# Fitting a nanobody to a family 2 glycosyl transferase

A surface that mixes hydrocarbon with charge poses a chemical problem for any binder. Covering nonpolar side chains releases ordered water, but covering a charged group strips away water that a suitable partner must replace. The target here, a family 2 glycosyl transferase from Phyllobacteriaceae, presented such a site, with leucines and prolines lying among arginines and aspartates across a helix and nearby loops.

Target sequence: MELSVIVPSWGLTALLRSCLLQLEHALARTQLGKTCVVVVVDNGTAIPYLADDLAPPHVRIVRLDLRHSFSAACNRGARELAAARYLFLNNDVLLHPDALVEMLEIFRDHKVGICGTRLVLPDDTIQHCGVRFDAGERGPYHQDHGRRSAIVSRATTFPQAVTAAAMMIDHAAFNALNGFDETFPFGYEDVDLCLRARQLGIRIACGQRRDSLHLESTSDRRPDRHKASRKLFFERWRGRYTIDGDESG

Starting nanobody sequence: QVQLVESGGGMVQPGGSLRLSCAASGFTLRESFMSWVRRAPGKGPEWVSTIIPEWDKAYYADSVKGRFTISRDNAKNTLYLQMNSLKPEDTALYYCARSEILTLKLPEYDHWGQGTQVTVSS

The two are predicted to dock like this:
Amino acid sequence: MELSVIVPSWGLTALLRSCLLQLEHALARTQLGKTCVVVVVDNGTAIPYLADDLAPPHVRIVRLDLRHSFSAACNRGARELAAARYLFLNNDVLLHPDALVEMLEIFRDHKVGICGTRLVLPDDTIQHCGVRFDAGERGPYHQDHGRRSAIVSRATTFPQAVTAAAMMIDHAAFNALNGFDETFPFGYEDVDLCLRARQLGIRIACGQRRDSLHLESTSDRRPDRHKASRKLFFERWRGRYTIDGDESG
Amino acid sequence: QVQLVESGGGMVQPGGSLRLSCAASGFTLRESFMSWVRRAPGKGPEWVSTIIPEWDKAYYADSVKGRFTISRDNAKNTLYLQMNSLKPEDTALYYCARSEILTLKLPEYDHWGQGTQVTVSS
Repeated sequence: MELSVIVPSWGLTALLRSCLLQLEHALARTQLGKTCVVVVVDNGTAIPYLADDLAPPHVRIVRLDLRHSFSAACNRGARELAAARYLFLNNDVLLHPDALVEMLEIFRDHKVGICGTRLVLPDDTIQHCGVRFDAGERGPYHQDHGRRSAIVSRATTFPQAVTAAAMMIDHAAFNALNGFDETFPFGYEDVDLCLRARQLGIRIACGQRRDSLHLESTSDRRPDRHKASRKLFFERWRGRYTIDGDESG
Repeated sequence: QVQLVESGGGMVQPGGSLRLSCAASGFTLRESFMSWVRRAPGKGPEWVSTIIPEWDKAYYADSVKGRFTISRDNAKNTLYLQMNSLKPEDTALYYCARSEILTLKLPEYDHWGQGTQVTVSS
């Protein structure tokens, strides 16, 4: 297996079908064919996903009996099949058809271990194009969030972190990192993974050439869990990352 | 061959309603991003609404939110725009369009219909 795509999912089958349709278009452009597998991690949905309800029919479903953290669901999906690379993909990300080809080219050309891609909101503004770090209480934030995507440079960037909403990672890097840290209840697990990767000298890139859509239409947010994750993140990382963000007053 | 045919336009008084249809052939409508775009007299084209593949989630321009509803009938392979509380500024030629992604950039639409005229006047 060259690529295992891991889609942790909780919620509407229709949302997941939209995600998987766009993923199939993007996979077709890679020409990986049978060397690619899609692993849907059914994260304890009340009515289980059925393969016949998902298109295309070649997805593998791993069902969890209860709703687990994003980290736990992703790690479980990664253990389903060994692959040279993993792509972690949220069920509310609709990939641009060229996004995966771009990420694979970046791995080939830049010797990185982790690669993300630009995500835009439905209003054509940037949601994610890399994570930067401020000195103050904000800490990590999405660079250029809210700017119109068309006016922001399309050159590949090398941020300190990328979102796990769409993150490709080498098998060797993922294993050396021991996957996502499952002690994060919700959020910051992707920034934590990337900072741990940087401590091991693993380079991180973000593809900027195309806009993939991040719907952010799920109500999966957990304010209390996010606050706990933020607390854990700053207990671990405050003062231990490079300040490369904007100096806002 | 891909074809999009709009219908249902006409004249209506302010406050009235119309339902536009877009019959699609040569592709499965539920598998594409489908949009309505309008062109008012003396103005450039304006994005109106988009429905995403496989799901009834839809997005609207601020000028039409709460008044217009995009939908589709997958069995009939037909896209709809229900237009309520119509205003004179809604007068335009209305097109349905297809794209591979959600986009407000009109050159990224790969197929267009011929349009149907909506006129709102007393």

Every structure and binding effect described here was computed, and none was measured. Residues are numbered sequentially along each chain, without an antibody numbering scheme. Each candidate carried one edit and was compared with the template, meaning the best design up to that point. The edits fell in the nanobody's three binding loops, CDR1, CDR2 and CDR3.

## CDR3 and CDR2 against the helix and loops

The first candidate carried E100L in CDR3. The original glutamate formed a salt bridge with target R29, and its backbone made a hydrogen bond to target Q22. Predicted binding was essentially unchanged, and the starting design remained the template.

The leucine kept the hydrogen bond, which did not depend on the side chain, and rested against target P97. This new nonpolar contact may have offset the lost salt bridge, or the bridge may have contributed little, as is common for charge pairs exposed to water.

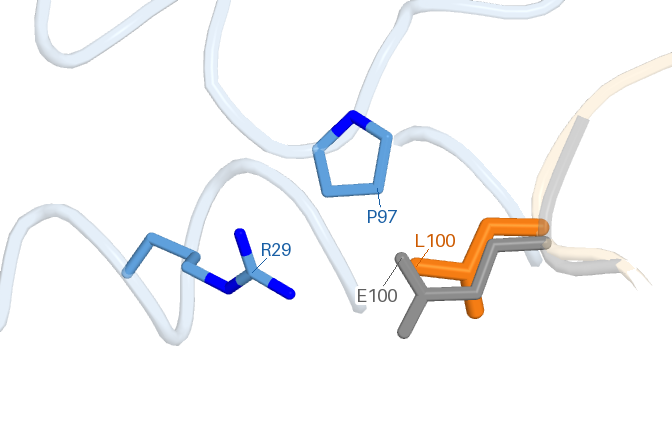
E100L is shown near target R29 and P97, with the old side chain in gray, the new one in orange and target residues in blue. These views use one predicted model apiece and draw its polar contacts as dashes; the discussion ignores those that don't recur across predictions.

Y59V altered a CDR2 tyrosine that lay against the target loop residues P122 and L215. The edit reduced predicted binding and was dropped. The candidate could not be placed reliably on the target, so its contacts were unknown. Valine is nonpolar but much shorter than tyrosine, and it probably could not reach the surface that the ring had covered.

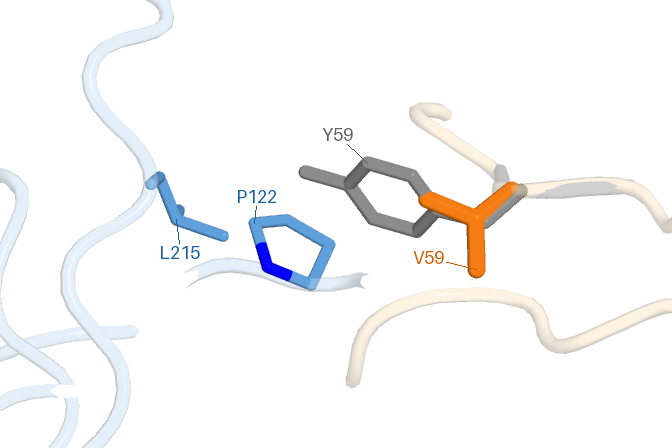
Y59V is overlaid on the template's pose beside target P122 and L215.

Also in CDR2, E54R reversed the charge of a glutamate that touched R17 and S18 on the target helix and formed a salt bridge with R17. Predicted binding was reduced, so the glutamate stayed. No dependable arrangement of the complex emerged. A likely reason was repulsion, since the edit put a positive side chain beside the target's arginine.

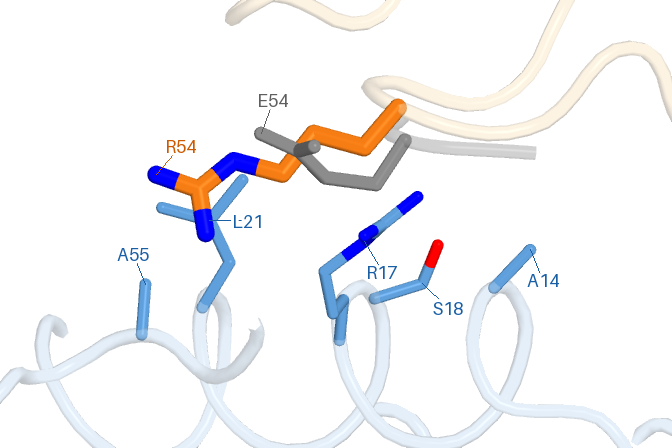
E54R is shown with target A14, R17, S18 and L21.

## The loop bearing target L94 and H96

The CDR3 edit I101S put a small polar side chain in place of an isoleucine that leaned on target H96. This candidate had reduced predicted binding and was set aside. Its position on the target was uncertain, but serine presumably offered too little nonpolar surface to cover the histidine ring.

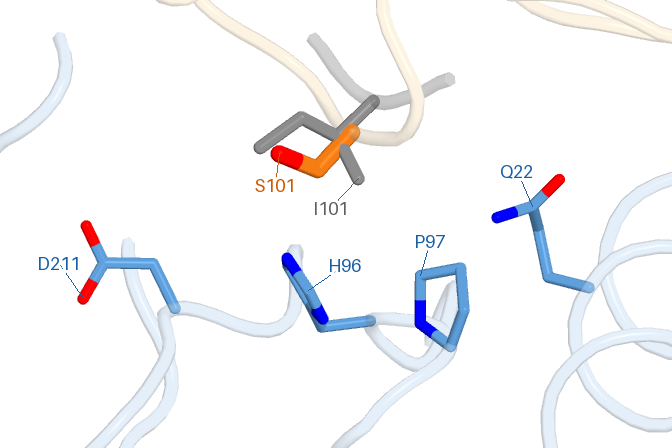
I101S is shown among target Q22, H96, P97 and D211.

In CDR1, F33H exchanged one aromatic ring for another where the phenylalanine met target L94. The result was a reduction in predicted binding, and the template kept F33. The modelled complex was too uncertain to assign contacts to the histidine. Its smaller ring contains nitrogens that favor hydrogen bonding, which probably made it a poorer neighbor for a leucine.

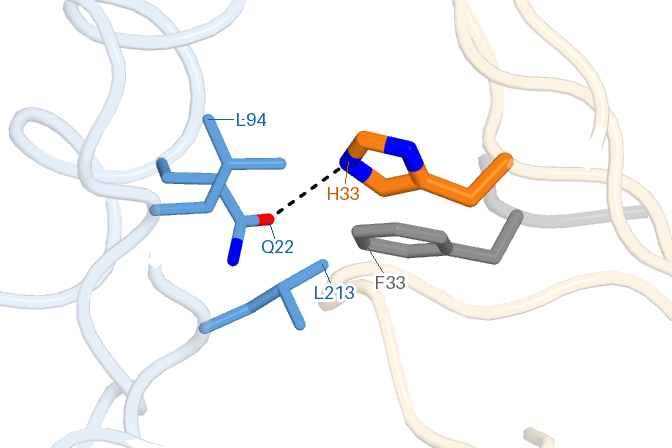
F33H appears with target Q22, L94 and L213.

I101A returned to the binder isoleucine beside target H96 and trimmed it to a methyl group. Predicted binding was reduced, and the edit was not kept. Again the binder had no reliable placement. Because alanine is nonpolar, the polarity of serine could not be the common cause at this position. Both results pointed to the loss of isoleucine's bulk and reach.

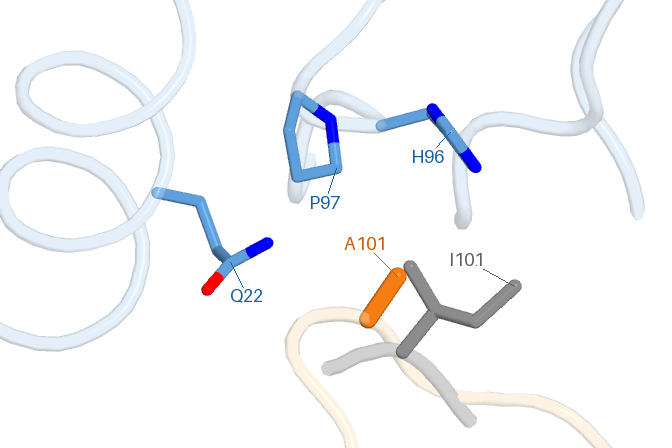
I101A is shown beside target Q22, H96 and P97.

## CDR3 and the stretch from target P122 to D124

L102F enlarged a CDR3 leucine that sat against target P122 and L213. Predicted binding improved, and this candidate became the template.

The phenylalanine touched the same target residues, while elsewhere binder E54 lost its contact with target S18. The gain therefore seemed to come from a better fit to existing partners. A broad, flat ring can cover more of a proline and a leucine than a smaller branched side chain can.

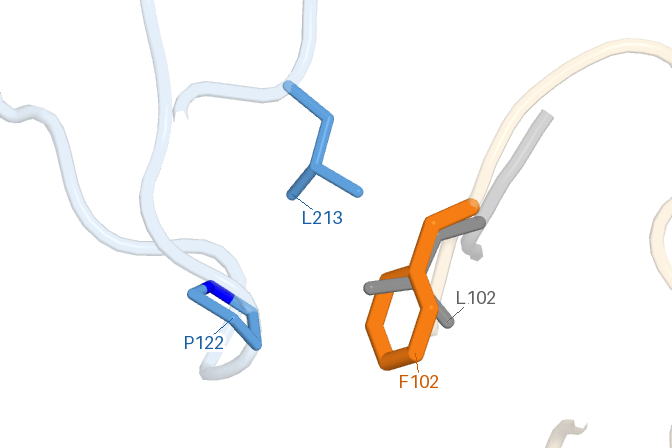
L102F is shown with target P122 and L213.

Two positions along CDR3, L104R replaced a leucine that lay against the target aspartates D123 and D124. The edit improved predicted binding and was carried forward, giving a template with L102F/L104R.

The arginine stayed in contact with target D123, formed a salt bridge with D124 and made a hydrogen bond to the backbone of P122. Leucine had offered these polar groups neither a charge nor a hydrogen bond donor, and arginine supplied both. That apparently outweighed the accompanying loss of a salt bridge between binder K105 and target D211.

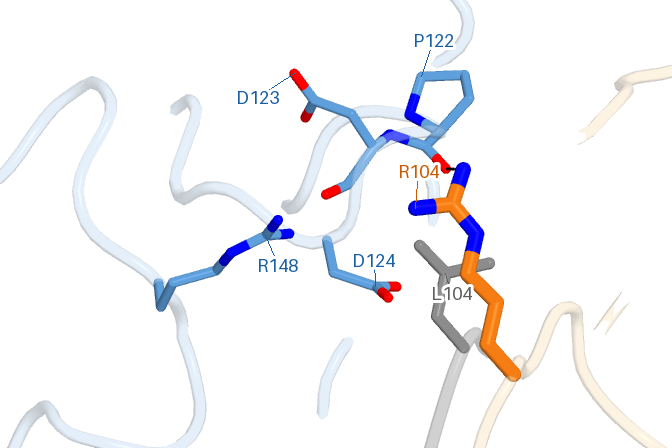
L104R is shown alongside target P122, D123, D124 and R148.

## CDR1 and CDR2 along the target helix

R30I removed a positive charge from CDR1, where the binder's arginine sat close to the like charge of target R17. Predicted binding was greatly reduced, and the template stood. The candidate found no well-defined position on the target. Relieving repulsion would ordinarily be expected to help, so the contacts did not explain this result.

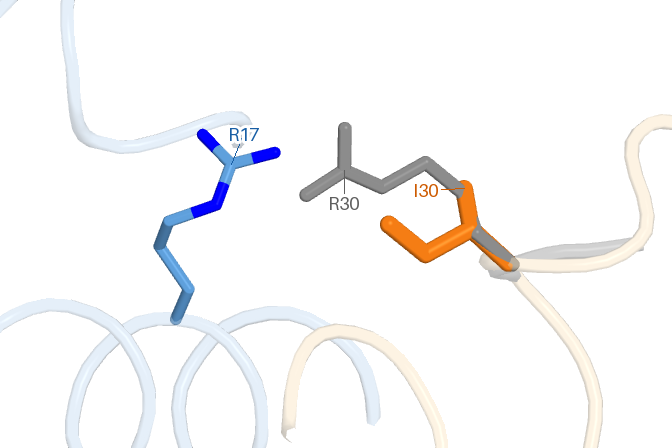
R30I is superimposed on the template's pose near target R17.

R30G removed the side chain altogether from the same binder position near target R17. It too caused a large reduction in predicted binding and was discarded, with no trustworthy model of its complex. Glycine can loosen a loop, but that would not account for the isoleucine result. The arginine may have helped to shape the binder's own loops, although neither candidate demonstrated this.

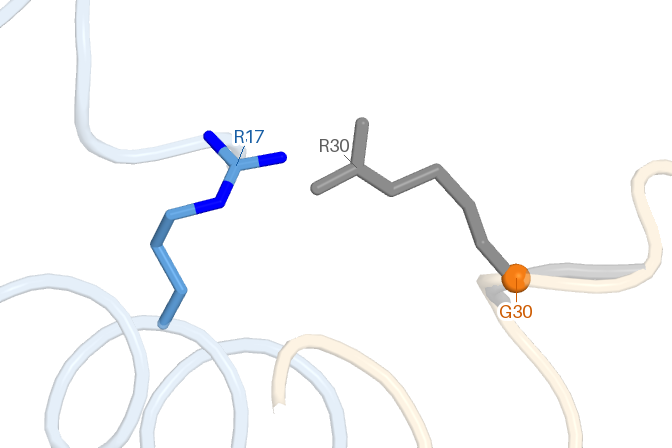
R30G is overlaid on the template's pose, with target R17 drawn.

In CDR2, W55K put a flexible, charged side chain in place of a tryptophan nestled among target L12, A14, L15 and L215. Predicted binding was sharply reduced, and the tryptophan was retained.

The binder adopted a different pose, in which the lysine touched target L12 and S217 and made a hydrogen bond to the backbone of S217. The large indole ring had spanned a nonpolar cluster drawn from both helix and loops. Lysine probably could not cover that cluster, leaving the original orientation without an anchor.

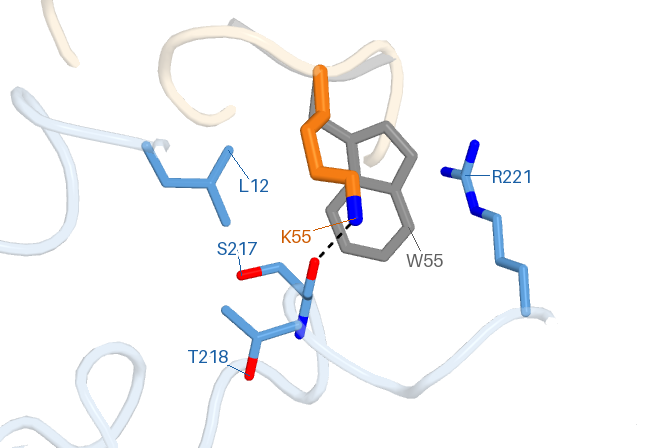
W55K is shown near target L12, S217, T218 and R221, with the template superimposed on the candidate's pose.

P53A changed a nearby CDR2 proline, which contacted target L21 and made a hydrogen bond through its backbone to target S18. A large reduction in predicted binding followed, so the edit was dropped.

Here too the binder sat differently, and the alanine made no consistent contact with the target. Proline restricts the backbone as well as supplying a nonpolar ring. It may have held CDR2 in a shape that presented its neighbors to the helix.

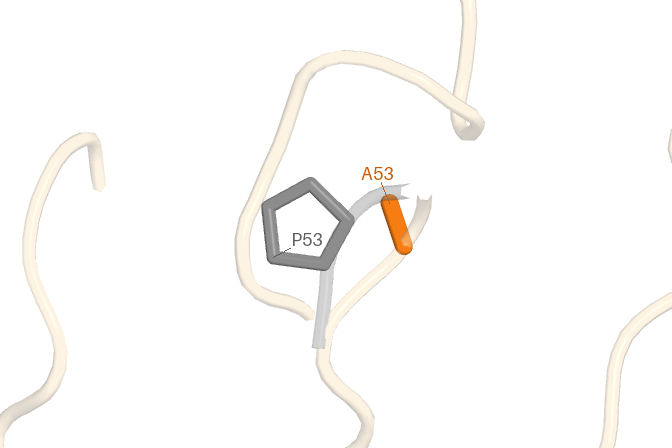
P53A is shown with the template superimposed on the candidate's pose.

## The charged sites at target D124 and R17

R104I placed a branched hydrocarbon in CDR3 where the arginine touched target D123, paired with D124 and bonded to the backbone of P122. Predicted binding was reduced, and R104 stayed in the template.

The isoleucine only grazed target D124 and R148. The salt bridge from binder K105 to target D211 returned, but evidently did not compensate. Both leucine and isoleucine had now ranked below arginine, which suggested that this acidic stretch favored a positive hydrogen bond donor.

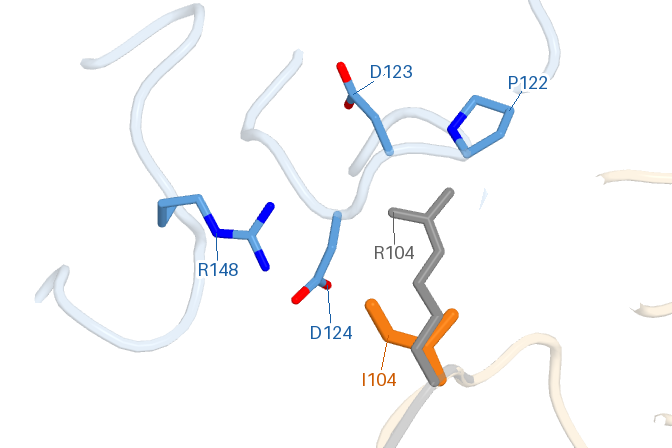
R104I appears with target P122, D123, D124 and R148.

E54Y introduced a neutral aromatic side chain in CDR2, where the template's glutamate lay against target R17 and formed a salt bridge with it. Predicted binding improved, and the edit was kept.

The tyrosine made a hydrogen bond to target R17 and lay against both R17 and L21. It seemed to preserve a polar link while adding nonpolar contact along the helix. A negative charge was thus dispensable here, and the earlier E54R result more plausibly reflected an unsuitable positive charge than the missing salt bridge alone.

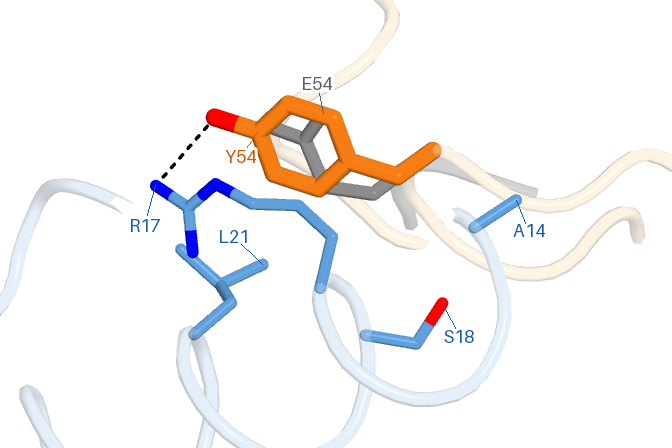
E54Y is shown beside target A14, R17, S18 and L21.

## The interface as a whole

The best design carried E54Y/L102F/L104R. Its predicted binding was greatly improved over the start, and its interface was modelled with moderate confidence.

Final nanobody sequence: QVQLVESGGGMVQPGGSLRLSCAASGFTLRESFMSWVRRAPGKGPEWVSTIIPYWDKAYYADSVKGRFTISRDNAKNTLYLQMNSLKPEDTALYYCARSEIFTRKLPEYDHWGQGTQVTVSS

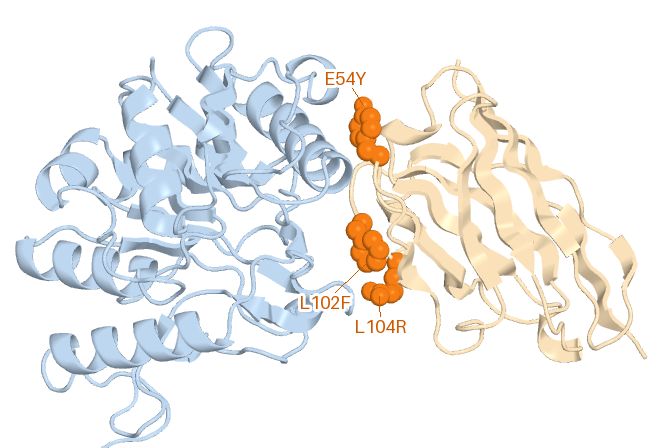
The whole final complex is shown with the target in pale blue, the binder in pale orange and the side chains that differ from the start as orange spheres.

The predictions favored large side chains over this target's nonpolar surfaces. On the binder, these were W55 at the leucine-rich cluster, F33 against target L94, Y59 against target P122 and L215, I101 against target H96 and P97, and F102 against target P122 and L213. Binder P53 was favored beside the helix, perhaps for its rigidity. Near target charges, the preferred residues combined close contact with polar bonding: Y54 at target R17, and R104 at target D124 and the P122 backbone. Binder position 100 accepted either glutamate or leucine.

The predictions argued against smaller or more polar replacements at binder positions 33, 55 and 101, a short side chain at 59 and alanine at 53. They also disfavored a positive charge at 54 and a plain hydrocarbon at 104. They strongly favored keeping binder R30 over isoleucine or glycine, even though its nearness to target R17 made it look like a liability.